The target was GrlR, a negative regulator of type III secretion from an unclassified Candidatus Kentron, and the sequence used may cover only one domain. The binder was a nanobody, numbered sequentially along its chain rather than by an antibody scheme.

Target: MSNILNGLWTVAFETTMDRYGRGVVVIDNDRVLGGDAGYYYSGTCHITENKLDIDLMIIRYSPNDISVFGNLDHFQLKINGQFDEREFTAIGNIPDIPEISDMGIIIRGTKKEDLA

Starting nanobody: DVQLVESGGGSVQAGGSLRLSCAASGKTDSIWSMGWFRQAPGKEREGVAAGFTNNGLTYYADSVKGRFTVSLDNAENTVYLQMNSLKPEDTALYYCAAAVDLSPKLLIPSAYDYWGQGTQVTVSS

Modelled complex:
């Protein structure tokens, strides 16, 4: 029922190409909603012990912005990681686009607010 | 502290196959990724294949893609490298490596914290 990760989070993304991005998400039980300057995120969150699994659809809403992952209109981002108190560290994967499957994606999150 | 022990190296003729194993012991629950590297005489150590222990995603150097397969057995804390269609240029000392810090650069040696002693693979023409 209650998700210990519920809250407002800042997230940072790192890739093998030394590209960095930042965003904001809200985790509300099994839902994850958020965005950055060019893309919004919508998806689900699942917890097993200290592990988290997040499935996001990442969708461009700003016509000329480019993701840290490339010039994509939309894509799925699968996130698998661990959390401890108010932080998480995770690995990202973009299964829709196998030609970039050798791109390592690291995601770090920090909780800034509990849900009211 | 993580200790890595490789096995399975040897000599084989071109076109043959070998399977390398690497058993990890110690604080293995801290490992984020494991991989295989190789170093031929006079060359720099290069990444061959690696994967994340958390989600099982694997990555390969272009020179081995389609011929080599890395797999991880988390229950046994073991990583394997199945090497098929071996070529003389695959001759090298093969190292197992493990990282306890998460990095997107899985085929880069500096991303890895623990290393095995290496196992020799020799491919004759």
């Amino acid at each position: 029922m209650s998700n210990i990760l519920n809250g407002l989070w800042t997230v940072a993304f790192e890739t093998t190409m030394d590209r960095y991005g930042r965003g904001v998400v809200v985790i509300d039980n099994d839902r994850v909603l958020g965005g950055d300057a060019g893309y919004y995120y919508s998806g689900t969150c699942h917890i097993t012990e200290n592990k988290l699994d997040i499935d996001l659809m990442i969708i461009r809403y700003s016509p000329n912005d480019i993701s840290v992952f490339g010039n994509l209109d939309h894509f799925q981002l699968k996130i698998n990681g661990q959390f401890d108190e108010r932080e998480f560290t995770a690995i990202g994967n973009i299964p829709d686009i196998p030609e970039i499957s050798d791109m390592g994606i690291i995601i770090r999150g920090t909780k800034k607010e509990d849900l009211a | 502290d993580v200790q890595l022990v490789e096995s399975g190296g040897g000599s084989v003729q071109a076109g043959g196959s070998l399977r390398l194993s690497c058993a990890a012991s110690g604080k293995t629950d801290s490992i984020w990724s494991m991989g295989w590297f190789r170093q031929a005489p006079g060359k720099e150590r290069e990444g061959v294949a690696a994967g994340f222990t958390n989600n099982g995603l694997t990555y390969y150097a272009d020179s081995v893609k389609g011929r080599f397969t890395v797999s991880l057995d988390n229950a046994e804390n073991t990583v394997y490298l199945q090497m098929n269609s071996l070529k003389p240029e695959d001759t090298a000392l093969y190292y197992c490596a493990a990282a306890v810090d998460l990095s997107p650069k899985l085929l880069i040696p500096s991303a890895y914290d623990y290393w095995g002693q290496g196992t020799q693979v020799t491919v004759s023409s």

All structures and outcomes here were inferred by computation, not observed. The starting nanobody could not be placed reliably on the target. Each round was built on and compared with the parent, meaning the best design up to then.

## Round 1: S103→W, P104→V

With S103→W and P104→V in CDR3, predicted binding was judged equivalent to the parent's. The pair added hydrophobic bulk and removed a proline's backbone constraint, but the binder's placement stayed uncertain. Neither was kept.

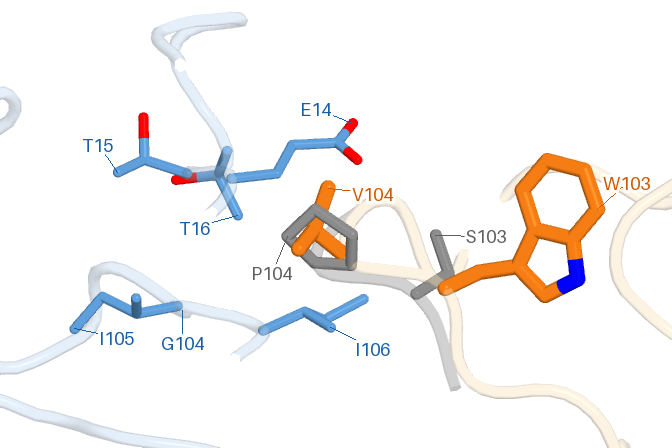
Binder substitutions S103→W and P104→V near target E14, T16 and I106, with old side chains gray, new ones orange and target residues blue. In every panel, a dashed line is a polar contact in that particular model; the description keeps to bonds found in a majority of the models.

## Round 2: N55→Q

N55→Q in CDR2 made the modelled binder no more or less sticky. The amide gained a carbon of reach, but there was still no dependable pose to interpret. The parent stood.

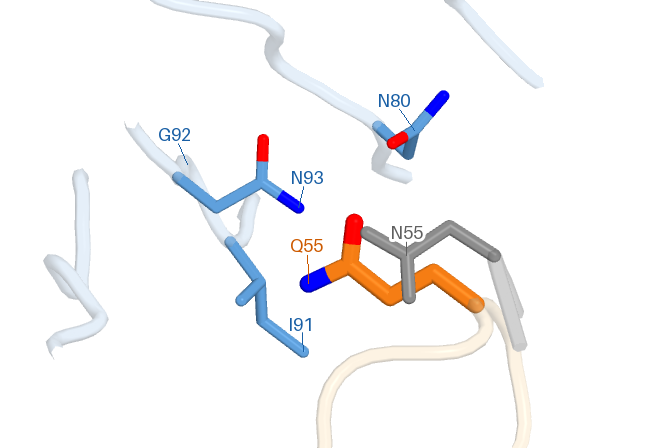
Binder N55→Q with target N80, I91, G92 and N93.

## Round 3: N54→L, N55→S, L102→M

N54→L and N55→S in CDR2, with L102→M in CDR3, were predicted to weaken binding. Neither design docked convincingly, so contacts could not explain the decline. All three were dropped.

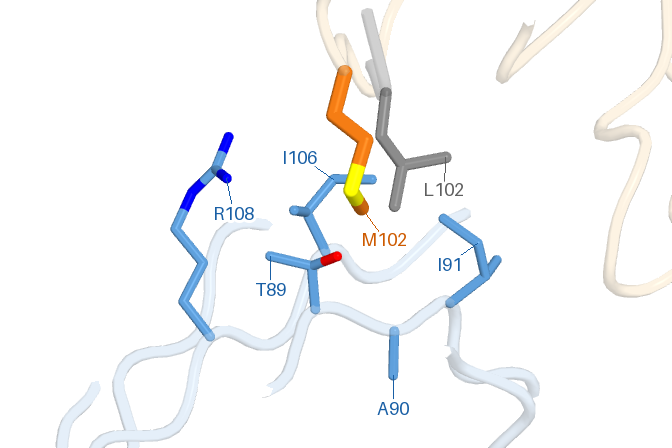
Binder L102→M with target T89, I91 and I106.

## Round 4: N54→G, L102→I

In silico, affinity improved with N54→G in CDR2 and L102→I in CDR3. A credible pose emerged, with binder I102 against target T89, I91 and I106, a largely hydrophobic strand surface suited to a branched aliphatic side chain. Binder G54 made no consistent contact, though glycine may have given the loop room or flexibility. Credit could not be divided, and the pair entered the new parent.

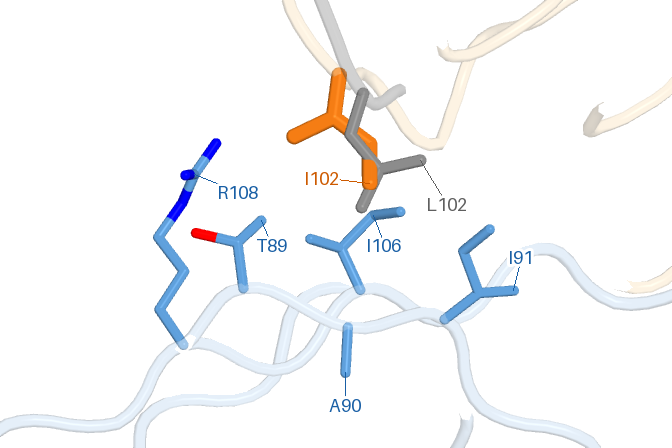
Binder L102→I with target T89, I91 and I106.

## Round 5: F52→W, N55→A, P104→I

F52→W and N55→A in CDR2, with P104→I in CDR3, gave predicted binding comparable to the parent's. Binder position 52 held target I91 and traded I106 for G104. Binder A55 lost target I91 and only grazed N80, while binder I104 kept target T15, T16 and I106 but exchanged E14 for I105. Gains and losses may have cancelled, and the parent stayed.

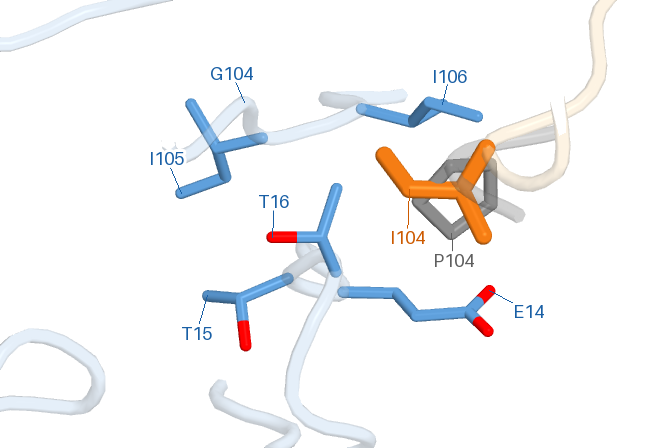
Binder P104→I with target E14, T15, T16, I105 and I106.

## Round 6: F52→W

F52→W alone made the modelled binder stickier. Phenylalanine had touched target I91 and I106; the larger indole also reached T16, G104 and I105, and binder W32 in CDR1 gained contact with target Q82. Broader coverage of this mostly nonpolar patch probably explained the gain, which suggested that the accompanying substitutions in round 5 had offset it. This became the parent.

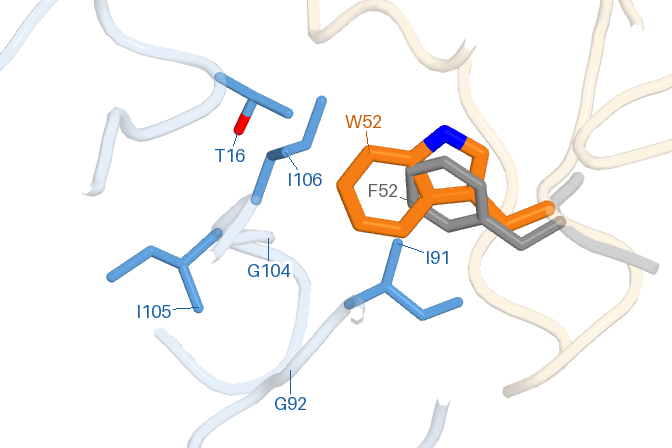
Binder F52→W with target T16, I91, G104, I105 and I106.

## Round 7: I102→L, A111→V

I102→L and A111→V, both in CDR3, were expected to leave binding about unchanged. Leucine covered the same target T89, I91 and I106 as its isomer and added a backbone hydrogen bond to target R108. Binder position 111 had no lasting target contact as either residue. Neither was adopted.

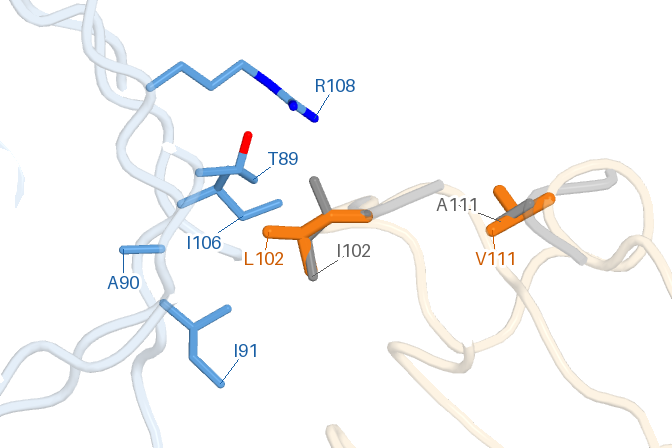
Binder I102→L and A111→V, with target T89, I91, I106 and R108.

## Round 8: W52→F, I102→V, K105→D

Computed affinity fell sharply with W52→F in CDR2 plus I102→V and K105→D in CDR3. Binder F52 retreated to target I91 and I106. The shorter V102 lost target I91, though its backbone bonded to R108. Reversing the binder's charge at 105 removed a salt bridge with target D18. Any of these losses could have contributed, and the variant was discarded.

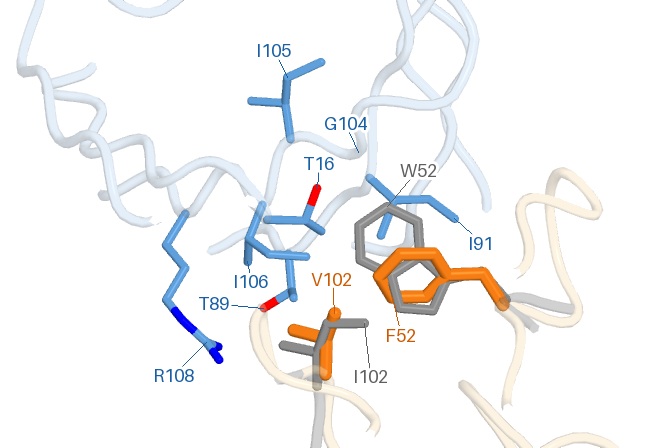
Binder W52→F and I102→V with target T16, T89, I91, I106 and R108.

## Round 9: W52→F, I102→Y, P104→N

With W52→F in CDR2 and I102→Y and P104→N in CDR3, predicted binding was judged far worse. The pose became unreliable. In the parent these positions had together covered target residues including E14, T16, T89, I91 and I106. A smaller ring at 52, a bulky phenol at 102 and a polar amide at 104 were all plausible causes. None was kept.

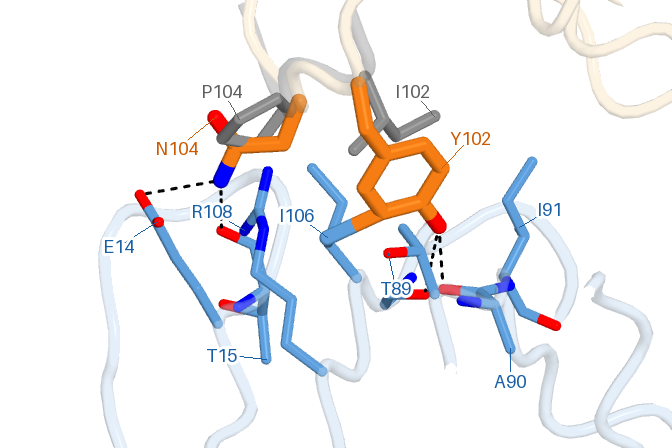
Binder I102→Y and P104→N with target E14, T89, I91 and I106.

## Round 10: P104→K

P104→K in CDR3 left the modelled binder about as sticky as before. Lysine kept proline's contacts with target E14 and T16, lost I106, formed salt bridges with E14 and D18, and hydrogen-bonded to Y20. However, binder K105 lost its own bridge to target D18, and binder Y59 lost hydrogen bonds to the backbone of target D102 and G104. The trade appeared even, and the parent remained.

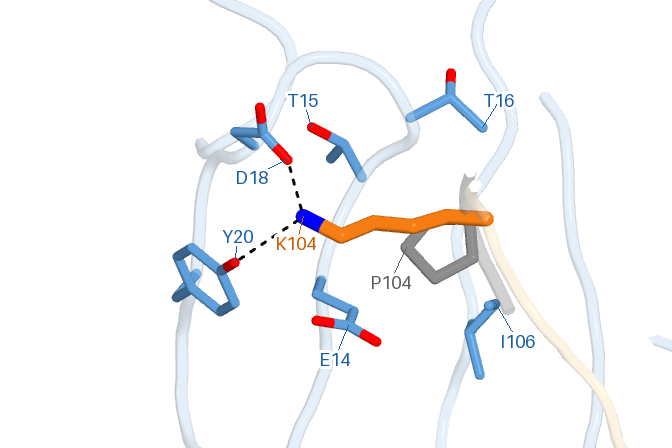
Binder P104→K with target E14, T16, D18 and Y20.

## Round 11: L57→A

L57→A in CDR2 was predicted to weaken binding greatly. Leucine had rested against target N93 and loop residue D102, whereas alanine made no steady contact. Binder Y59 also lost its hydrogen bond to the target D102 backbone. The leucine's bulk seemed to support this edge of the interface, and it was retained.

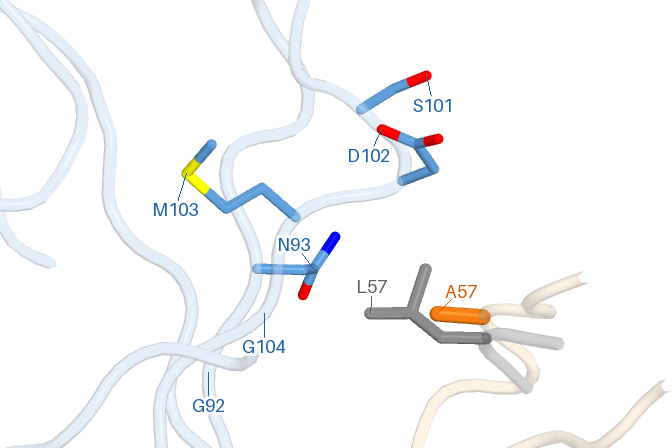
Binder L57→A with target N93 and D102.

## Round 12: I102→L

In silico, affinity with I102→L alone was on par with the parent's. This CDR3 leucine touched target I91 and I106, lost T89 and made a backbone hydrogen bond to R108. The patch apparently accepted either isomer, and the parent was unchanged.

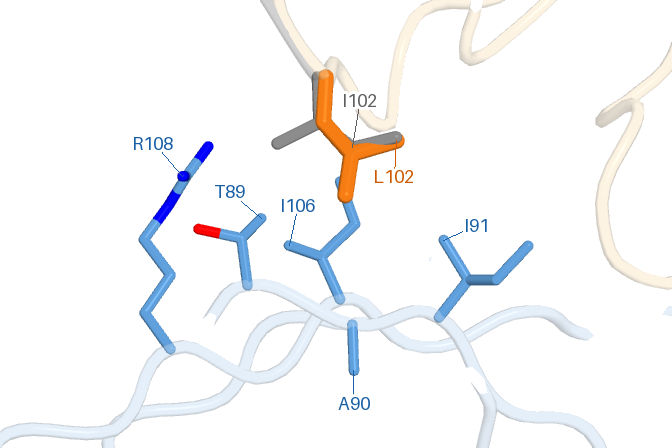
Binder I102→L with target T89, I91, I106 and R108.

## Round 13: I102→L, P104→K, A111→V

With I102→L, P104→K and A111→V combined in CDR3, predicted binding was judged better. Binder L102 preserved contact with target T89, I91 and I106, while V111 remained off the interface. Binder K104 again gave up target I106, paired with E14 and D18 and hydrogen-bonded to Y20, and binder K105 again lost D18.

Unlike in round 10, no loss of binder Y59's hydrogen bonds appeared, which may have let the new charge pairs pay off. Each substitution had already featured in a neutral variant, so the gain belonged to the combination. All three entered the parent.

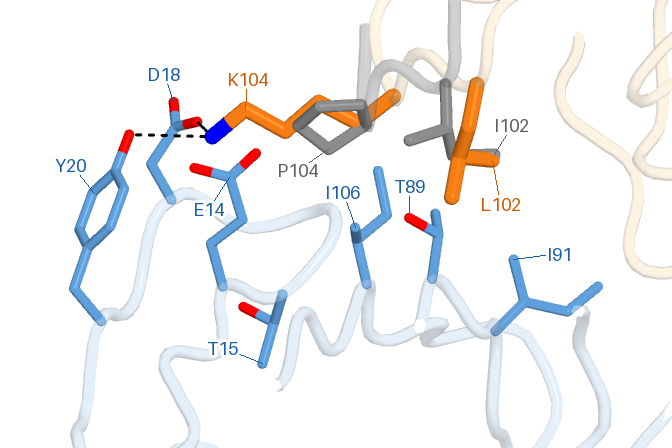
Binder I102→L and P104→K with target E14, D18, Y20, T89, I91 and I106.

## Round 14: W52→F

W52→F in CDR2 made the modelled binder much less sticky. Phenylalanine held only target I91, giving up T16, G104, I105 and I106. Mirroring round 6, this suggested that an aromatic ring was not enough and that the indole's breadth mattered. Tryptophan stayed.

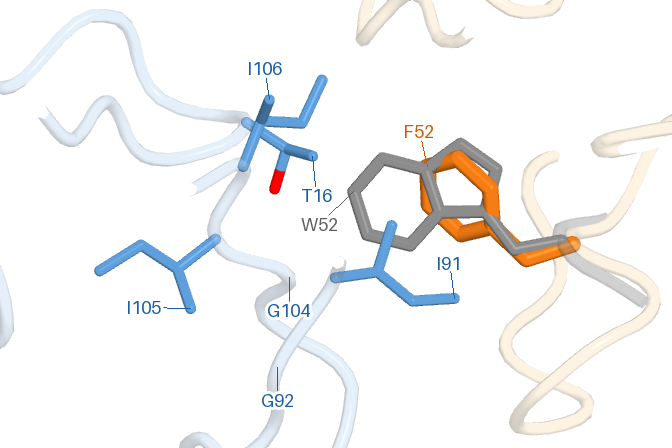
Binder W52→F with target T16, I91, G104, I105 and I106.

## Round 15: L57→M, L102→F

L57→M in CDR2 with L102→F in CDR3 was expected to weaken binding severely. The parent's leucines had met target D102 and the T89, I91 and I106 patch respectively, but the variant had no trustworthy placement. Either the flexible methionine or the rigid ring might have fitted poorly. Both were dropped.

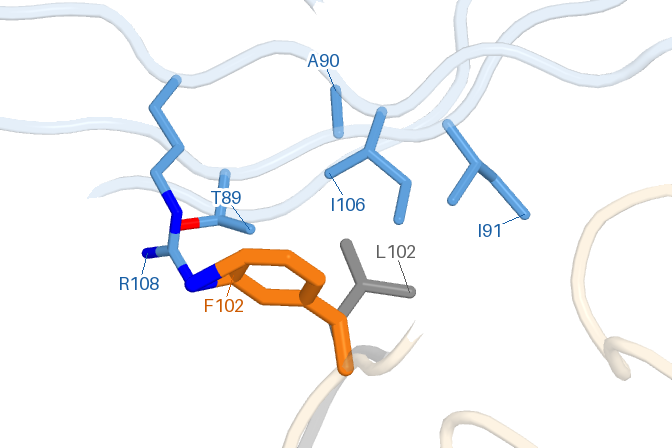
Binder L102→F with target T89, I91 and I106.

## Round 16: G54→L

Computed affinity declined with G54→L in CDR2. Glycine had only brushed target N80 and I91, while leucine lay against N80, G81 and I91. The added contact did not help, perhaps because the loop needed glycine's small size or backbone freedom. Glycine was kept.

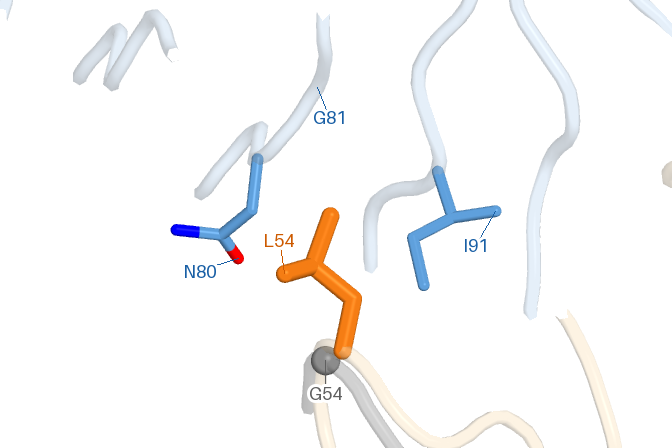
Binder G54→L with target N80, G81 and I91.

## Round 17: N55→T

With N55→T in CDR2, predicted binding was judged worse. Threonine kept asparagine's contact with target I91 and added G92, and the backbone of binder G54 gained a hydrogen bond to target N80. These contacts did not explain the decline, though a β-branched residue may have strained the loop. The parent stood.

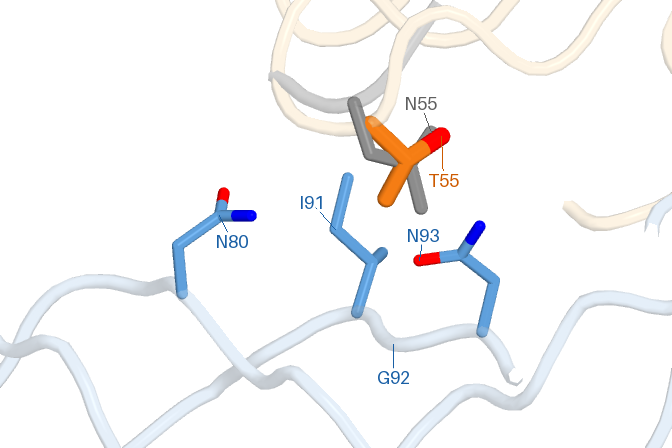
Binder N55→T with target N80, I91 and G92.

## Round 18: W32→N, G54→M, L102→F

W32→N in CDR1, G54→M in CDR2 and L102→F in CDR3 made the modelled binder far less sticky. No reliable pose remained. The variant removed an indole that had covered target Q82, T89 and I91, and added bulk at binder positions 54 and 102, so no single cause could be assigned. It was discarded.

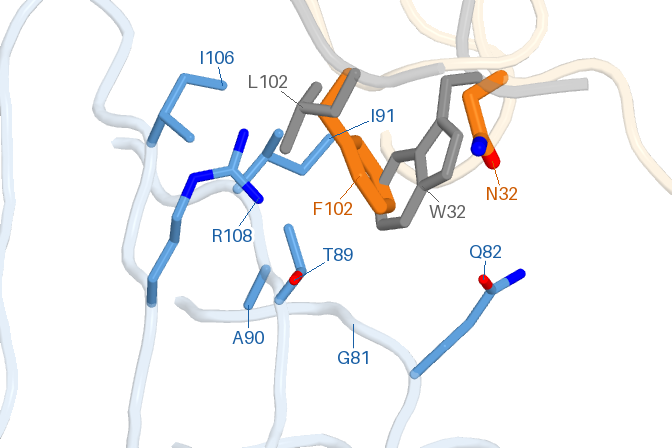
Binder W32→N and L102→F with target Q82, T89, I91 and I106.

## The resulting design

The best design came from round 13. It carried F52→W, N54→G, P104→K and A111→V, with position 102 back at its original leucine. Its predicted binding was far better than the start's, although the modelled interface was only moderately confident.

Final nanobody: DVQLVESGGGSVQAGGSLRLSCAASGKTDSIWSMGWFRQAPGKEREGVAAGWTGNGLTYYADSVKGRFTVSLDNAENTVYLQMNSLKPEDTALYYCAAAVDLSKKLLIPSVYDYWGQGTQVTVSS

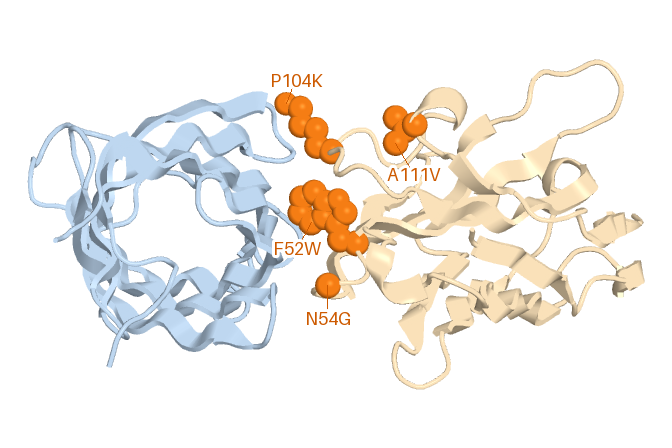
The whole final complex, with the target pale blue, the binder pale orange and side chains that differ from the start as orange spheres.

The predictions favored nonpolar coverage of the strand surface around target I91 and I106. Tryptophan at binder 52 had the clearest support, spanning target T16, I91 and G104 through I106. Leucine or isoleucine suited binder 102, beside target T89, I91 and I106. Binder W32 covered target Q82, T89 and I91, but was never tested alone.

Around that center, the models preferred glycine at binder 54, asparagine at 55 against target I91, and leucine at 57 against target D102. Lysine at binder 104 complemented target E14, D18 and Y20, but helped only alongside binder L102 and V111.

The predictions argued against shrinking binder 52 or 57, enlarging 54, or placing threonine at 55, even where contacts were added. Aromatics at binder 102 and aspartate at 105 also looked unfavorable, though they were tried only with other substitutions.